The target, an M67 family metallopeptidase from Paenibacillus: MDMDRPIILPEPVYRGLIRYCSEQSPCEACGLLLGSEAQGALHMERFVPVPNIAERPKHHFIMDPAALIPFLYPSPGEPAPAGIVHSHPRAAAVPSPEDLATPWSDIPSHWIVSLADPRSPVVRAYRYESGGRKYTELTWRLLRGGSGQAGDAESSVQ

The starting antibody Fv: VH: EVQLVESGGGLVQPGGSLRLSCAASGFTLSGSWMHWVRQAPGKGLEWVAVVIIGGSRTNYADSVKGRFTISADTSKNTAYLQMNSLRAEDTAVYYCSRLTFGIGRIGIYWGQGTLVTVSS VL: DIQMTQSPSSLSASVGDRVTITCRASQDINVLYAWYQQKPGKAPKLLIYSADRLESGVPSRFSGSRSGTDFTLTISSLQPEDFATYYCQQINLRLYYSTFGQGTKVEIK

Modelled complex:
């Protein structure tokens, strides 16, 4: 089983992700990274924020299932869910035992954004092992400049 | 393997109370939608209640509102249905059912059921 | 609340027959739909989820479809083990409830 492939995170997606997590602090933020495979790499093309409906959102996250409905029916040719993101407003970007017990253990990547130092966010990505006790850190690269998506117009030449 | 096991069924008099349990194994309850569904003898399936584990959301069928309370204890990986003011029409097999979400798929799992008989 | 009207309530068929069971939702709903098979004394068994997706391990003779508020379960060639009762279900994720159709009993002719 090939467990590690290059993961590419475009700078606009990274900035949007950090902005959203910062705006939700001191509550844990959560959402999806949509991606596609090209040239043997996984490209994270879009961050989709999802409301956190946990009872105690400063310490836990539960993604709102109603916001996930569109992604239960993926459209052909569109990026598919490839990562789950959540933030640690006060803790390091390391999975907690509770994080590892997620019902989403079969998604390819789990991303944690630490805002323990809000001026210096830390973003790490993980693959969780079945059984809820182990994880492997994934390497990812920040891609500065143009992405594979349409530019700011969103009406890209298609 | 994902398993759901109901327990706590039995014979109870009208007006009495009973607490059903749904023990989960092979997964954690957190983030799950847990449902109770019942089936009276010779009748169809009737949805009873839902809880989103770890969330603040519950709901009940009109036939049980005010009498039944759904809850969960994540430390025991168990969901509960507290049934008060029981009536003869509450006699049924009670199933717990789990709804989960994955990429391009949902999971729907059922227990084997536990029989509740309300009779004098 | 959304009502699910299932028809027919029963039907008789022979092995090899094509069987069609329908459910109609009382209003246009953007929710999850499922079909179940149930045999006496057993828990319901999931056949179809998300209106038209076959559950793992379910024979390909079962299929589901949706047209507006109408949901259809089809058994393309009925087998002896398919004589059972079938239920449709809707799951409303926005309002946190679910309803079932009243069931269709499929009997040997």
């Amino acid at each position: 089983m090939d467990m590690d492939r290059p993961i590419i995170l475009p700078e606009p997606v990274y900035r949007g992700l950090i902005r959203y997590c910062s705006e939700q602090s001191p509550c844990e933020a959560c959402g999806l990274l949509l991606g596609s495979e090209a040239q043997g790499a996984l490209h994270m093309e879009r961050f989709v924020p999802v409301p956190n409906i946990a009872e105690r959102p400063k310490h836990h996250f539960i993604m709102d299932p109603a916001a996930l409905i569109p992604f239960l029916y993926p459209s052909p040719g569109e990026p598919a869910p490839a990562g789950i993101v959540h933030s640690h407003p006060r803790a390091a970007a390391v999975p907690s035992p509770e994080d590892l017990a997620t019902p989403w253990s079969d998604i390819p990547s789990h991303w944690i954004v630490s805002l323990a130092d809000p001026r210096s966010p830390v973003v790490r990505a993980y693959r969780y092992e079945s059984g809820g006790r182990k994880y492997t850190e994934l390497t990812w690269r920040l891609l500065r400049g143009g992405s594979g998506q349409a530019g700011d117009a969103e009406s890209s030449v298609q | 393997e994902v398993q759901l096991v109901e327990s706590g069924g039995g014979l109870v008099q009208p007006g009495g109370s009973l607490r059903l349990s749904c023990a989960a194994s092979g997964f954690t309850l957190s983030g799950s939608w847990m449902h109770w569904v019942r089936q009276a003898p010779g009748k169809g399936l009737e949805w009873v209640a839902v809880v989103i584990i770890g969330g603040s959301r519950t709901n009940y069928a009109d036939s049980v509102k005010g009498r039944f309370t759904i809850s969960a204890d994540t430390s025991k990986n168990t969901a509960y249905l507290q049934m008060n003011s029981l009536r003869a029409e509450d006699t049924a097999v009670y199933y717990c059912s789990r709804l989960t979400f994955g990429i391009g798929r949902i999971g729907i799992y059922w227990g084997q059921g536990t029989l509740v008989t309300v009779s004098s | 609340d959304i009502q699910m009207t299932q028809s027919p309530s029963s039907l008789s068929a022979s092995v090899g027959d094509r069987v069609t069971i329908t459910c109609r939702a009382s209003q246009d709903i953007n929710v999850l739909y499922a079909w179940y098979q149930q045999k006496p004394g057993k828990a319901p068994k999931l056949l179809i989820y998300s209106a038209d997706r076959l559950e793992s391990g379910v024979p390909s003779r079962f299929s589901g479809s949706r047209s507006g508020t109408d949901f259809t379960l089809t058994i393309s060639s009925l087998q002896p083990e398919d004589f059972a009762t079938y239920y449709c279900q809707q799951i409303n994720l926005r309002l946190y409830y679910s309803t079932f159709g009243q069931g269709t009993k499929v009997e040997i002719k």

The site was largely hydrophobic, with the target's helical Pro65, Ile69 and Leu72 beside strand residue Pro81 and loop residues Tyr73, Trp104 and Ile107. All structures and binding outcomes here were computed, not measured. Numbering is sequential along each chain, and "the template" means the best design so far.

## Round 1

With heavy-chain isoleucine in place of both Thr28 and Gly54, asparagine in place of Ser30 and lysine in place of Ile103, predicted affinity fell. No reliable pose emerged to explain why, though lysine seemed ill suited to the target's nonpolar Pro81 and Ile107.

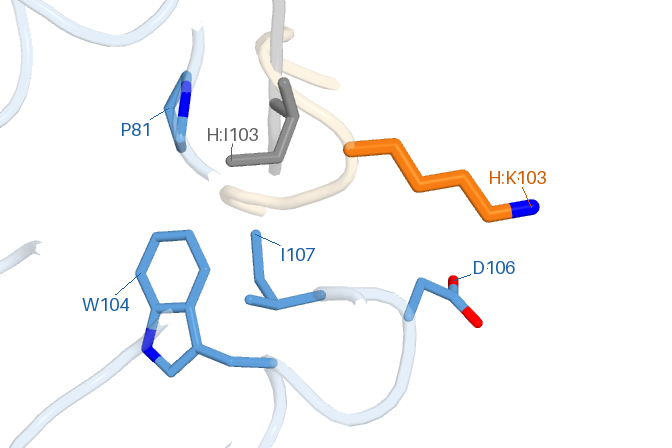
Lysine (orange) in place of heavy-chain Ile103 (gray), with target Pro81, Trp104, Asp106 and Ile107 (blue). Each close-up shows one of several predicted models, with close polar atoms joined by dashes; the description keeps to bonds found in a majority of the models.

## Round 2

For arginine in place of heavy-chain Gly102, the predicted change in binding was a large increase, making this the template. Like glycine, arginine only grazed target Leu72 and Trp104. However, heavy-chain Phe101 gained packing on target Ile69, and heavy-chain Ile103 on target Trp104, so the loop may have settled better.

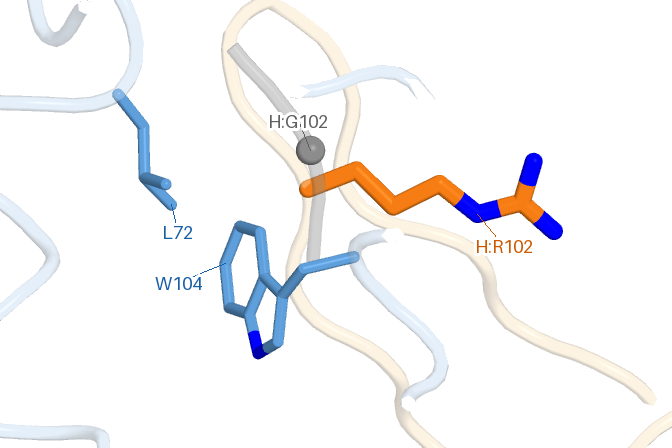
Arginine in place of heavy-chain Gly102, with target Leu72 and Trp104.

## Round 3

Valine in place of heavy-chain Ile103, plus light-chain asparagine in place of Leu32, tryptophan in place of Tyr49 and tyrosine in place of Ser50, yielded a looser predicted grip. Both new rings packed on target Tyr73, but serine's hydrogen bond to it vanished, and packing on target Ile69, Leu72 and Trp104 thinned.

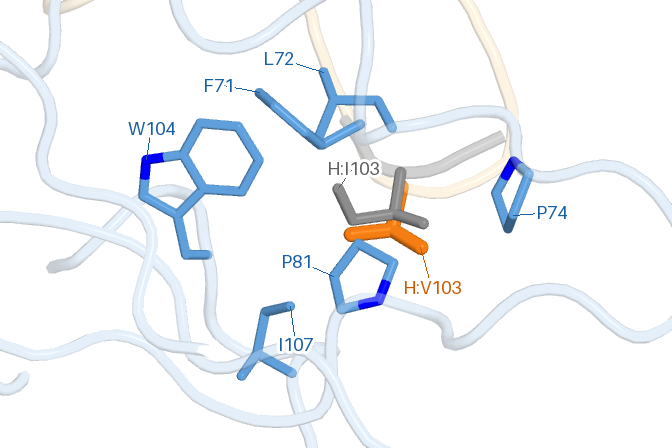
Valine in place of heavy-chain Ile103, with target Leu72, Pro81, Trp104 and Ile107.

## Round 4

The variant with glycine in place of heavy-chain Ile52 lost predicted strength against the template. Isoleucine had packed on target Ile53, and glycine offered no side chain to replace that hydrophobic contact.

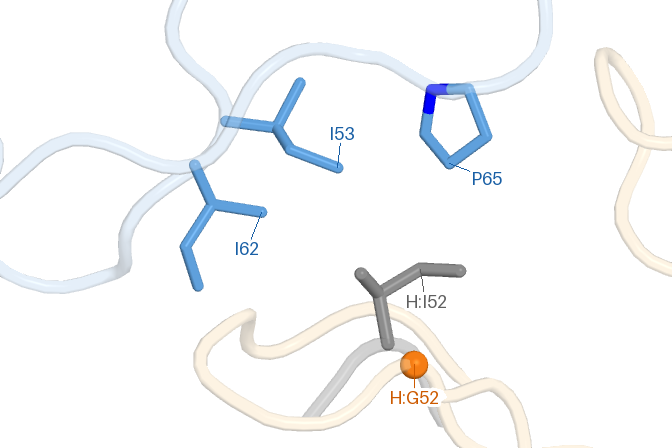
Glycine in place of heavy-chain Ile52, with target Ile53, Ile62 and Pro65.

## Round 5

Lysine in place of both heavy-chain Thr28 and Ile106 greatly destabilized the modelled complex. Position 28 still only brushed target Ala101. Position 106 was the likelier culprit, since its packing on target Leu72 and Tyr73 gave way to a charged side chain that hardly reached Tyr73.

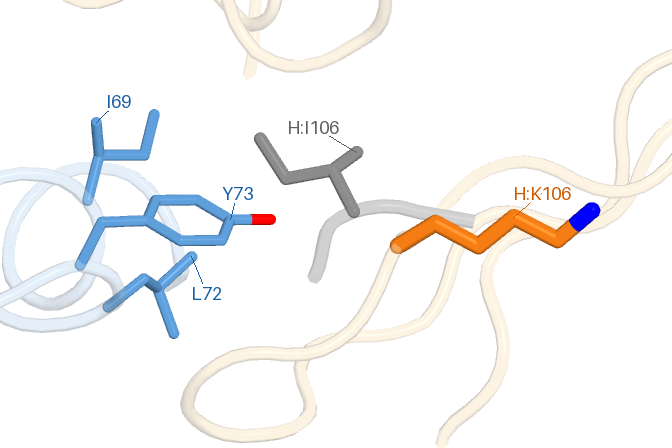
Lysine in place of heavy-chain Ile106, with target Ile69, Leu72 and Tyr73.

## Round 6

With leucine in place of light-chain Ser50, predicted binding was roughly maintained, and the template stayed. Leucine packed on target Tyr73 without serine's hydrogen bond, suggesting that bond was dispensable.

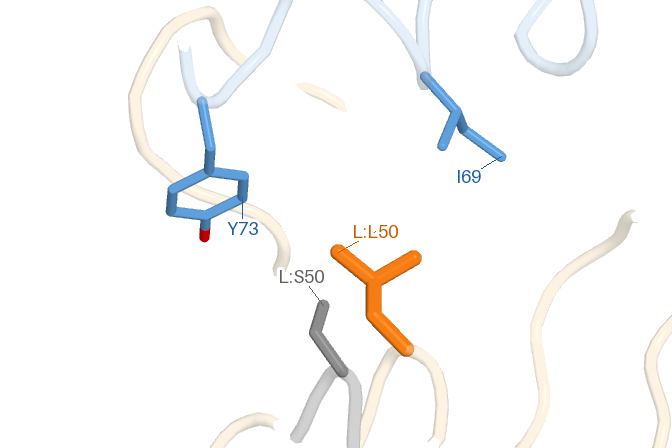
Leucine in place of light-chain Ser50, with target Ile69 and Tyr73.

## Round 7

When the binder carried histidine in place of heavy-chain Phe101 and tyrosine in place of light-chain Arg53, predicted affinity fell sharply. No dependable pose was found. Phenylalanine had covered target Pro65, Ile69 and Leu72, which probably suited polar histidine poorly, though neither change was isolated.

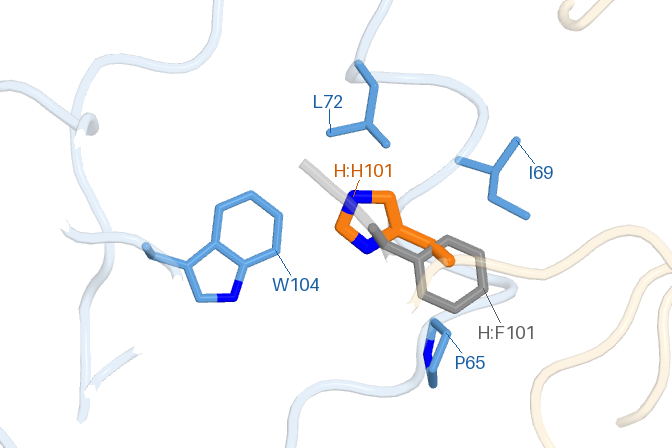
Histidine in place of heavy-chain Phe101, with target Pro65, Ile69, Leu72 and Trp104.

## Round 8

For glutamine in place of heavy-chain Thr100 and aspartate in place of light-chain Asn30, the prediction was a large increase in binding, and both entered the template. Direct contacts explained little: glutamine skimmed target Pro103 and aspartate touched nothing steadily. Elsewhere, heavy-chain Ile52 gained packing on target Ile62 and Pro65, and heavy-chain Ser56 a hydrogen bond to the target's Ile53 backbone.

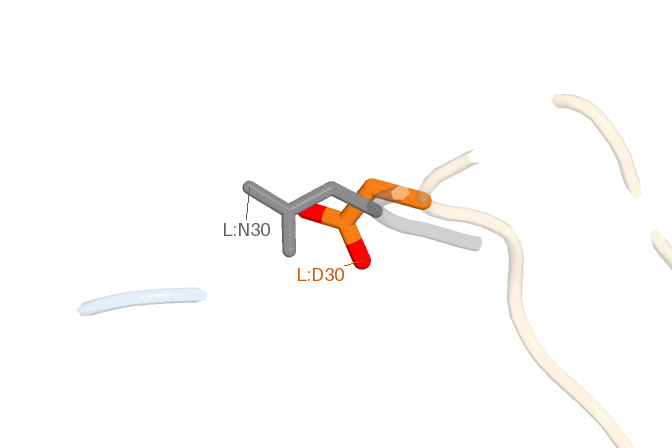
Aspartate in place of light-chain Asn30, with no target residue close enough to draw.

## Round 9

Asparagine in place of heavy-chain Arg102 and phenylalanine in place of light-chain Arg53 yielded a far weaker predicted grip. Phenylalanine kept the packing on target Tyr73. By now heavy-chain Arg102 had a salt bridge to target Asp106, which short, neutral asparagine lost, plausibly the main cost.

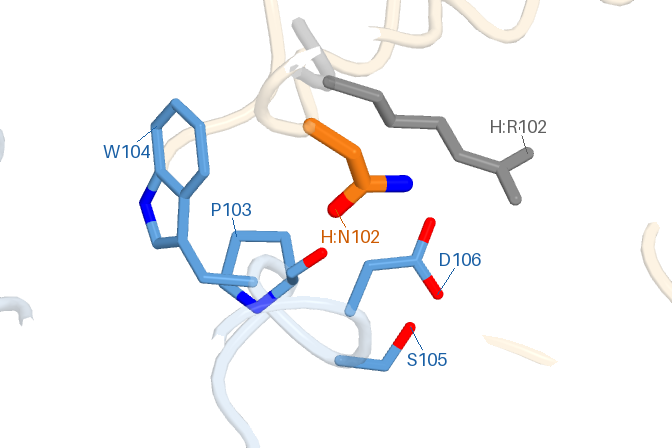
Asparagine in place of heavy-chain Arg102, with target Pro103, Trp104 and Asp106.

## Round 10

The variant with valine in place of heavy-chain Ile103 roughly kept the predicted strength of the template, which was retained. Of target Leu72, Pro81, Trp104 and Ile107, the smaller side chain packed only on Pro81. Heavy-chain Ile106 gained packing on target Tyr73, perhaps compensating.

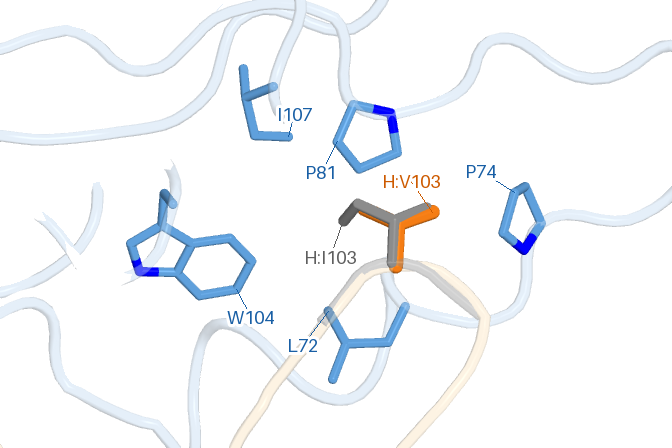
Valine in place of heavy-chain Ile103, with target Leu72, Pro81, Trp104 and Ile107.

## Round 11

Aspartate in place of heavy-chain Gly54 strongly destabilized the predicted complex. It packed on target Ile62, but glycine's backbone hydrogen bond with target Glu55 disappeared, as did heavy-chain Ser56's backbone bond with target Ile53. An acid near Glu55 may have unsettled the loop.

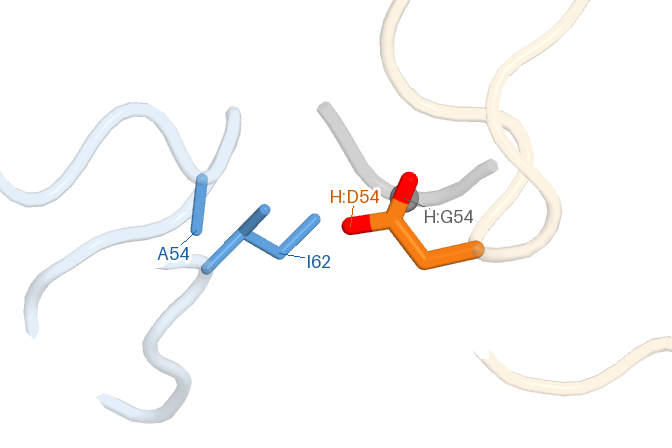
Aspartate in place of heavy-chain Gly54, with target Ala54 and Ile62.

## Round 12

With heavy-chain alanine in place of Ser56 and leucine in place of Ile103, predicted binding was reduced. Alanine lacked the hydroxyl that had bonded to the target's Ile53 backbone. Leucine lost target Trp104 and Ile107, but valine had shed those harmlessly, so suspicion leaned toward the missing hydroxyl.

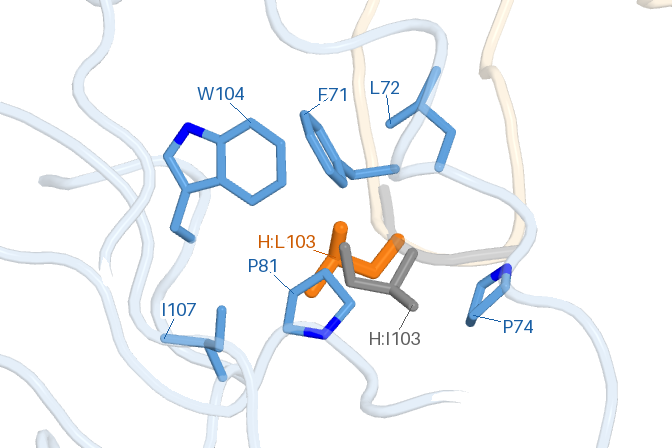
Leucine in place of heavy-chain Ile103, with target Leu72, Pro81, Trp104 and Ile107.

## Round 13

Given heavy-chain lysine in place of Gly54, tyrosine in place of Arg102 and asparagine in place of Arg105, plus alanine in place of light-chain Leu93, predicted affinity fell steeply. Lysine preserved the backbone bond with target Glu55. The likelier costs were the lost salt bridge to target Asp106 and alanine's failure to cover target Pro65 and Ala66.

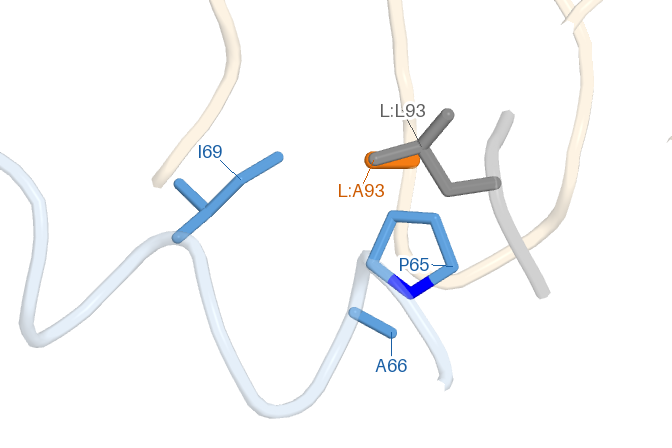
Alanine in place of light-chain Leu93, with target Pro65, Ala66 and Ile69.

## Round 14

For light-chain phenylalanine in place of Leu93 and isoleucine in place of Tyr96, the prediction was a large decrease in binding. Phenylalanine kept target Ile69 but traded Pro65 and Ala66 for Pro70, perhaps fitting the helix less well. Isoleucine lost tyrosine's faint touch on target Ile53, and several heavy-chain contacts also went.

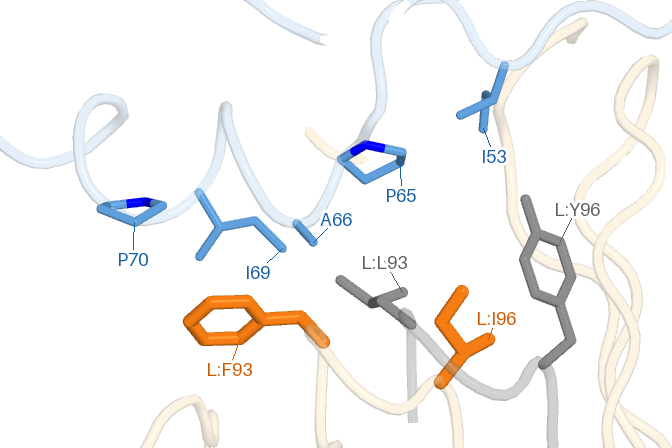
Phenylalanine in place of light-chain Leu93 and isoleucine in place of light-chain Tyr96, with target Ile53, Pro65, Ala66, Ile69 and Pro70.

## Round 15

Heavy-chain tyrosine in place of Gly55, valine in place of Ile103 and arginine in place of Gly104, plus tyrosine in place of light-chain Leu32, yielded a firmer predicted grip and a new template. The pose shifted, and heavy-chain Tyr55 took over target Ile62 and Pro65 from heavy-chain Ile52, also hydrogen-bonding to the target's Met63 backbone. The new arginine kept glycine's backbone bond with target Leu72 and added packing on Pro74. Valine packed on target Pro81 and Ile107, while light-chain Tyr32 touched only lightly. No single change could claim the gain.

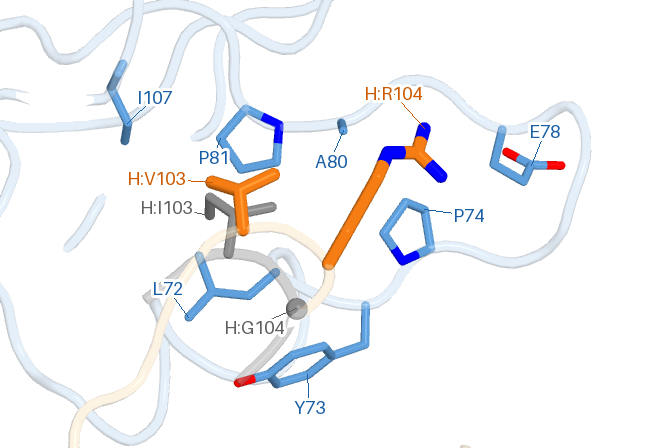
Valine in place of heavy-chain Ile103 and arginine in place of heavy-chain Gly104, with target Leu72, Pro74, Pro81 and Ile107.

The best design combined rounds 2, 8 and 15 and was predicted to bind far better than the start: VH: EVQLVESGGGLVQPGGSLRLSCAASGFTLSGSWMHWVRQAPGKGLEWVAVVIIGYSRTNYADSVKGRFTISADTSKNTAYLQMNSLRAEDTAVYYCSRLQFRVRRIGIYWGQGTLVTVSS VL: DIQMTQSPSSLSASVGDRVTITCRASQDIDVYYAWYQQKPGKAPKLLIYSADRLESGVPSRFSGSRSGTDFTLTISSLQPEDFATYYCQQINLRLYYSTFGQGTKVEIK

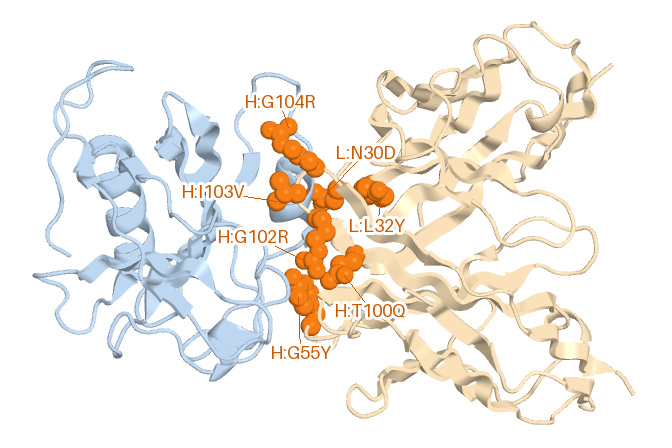
The final complex, target pale blue and binder pale orange, with side chains that differ from the start as orange spheres.

The predictions favored hydrophobic cover on the target's helix and Tyr73: phenylalanine at heavy-chain 101, leucine at light-chain 93 and, before the pose shifted, isoleucine at heavy-chain 52 and 106. Heavy-chain 103 took either isoleucine or valine against target Pro81, and light-chain 50 either serine or leucine against target Tyr73.

Around that core, they favored arginine at heavy-chain 102, the only change that helped when tried alone and eventually a partner for target Asp106. In the final model, heavy-chain Arg105 also paired with Asp106, light-chain Arg94 paired with target Asp64, and heavy-chain Tyr55 and Arg57 bonded to the target's backbone.

The clearest changes to avoid were glycine at heavy-chain 52 and aspartate at heavy-chain 54. Replacing heavy-chain Arg102, resizing light-chain Leu93 or putting polar side chains on the hydrophobic patch also looked unfavorable, though that evidence came only from combined changes.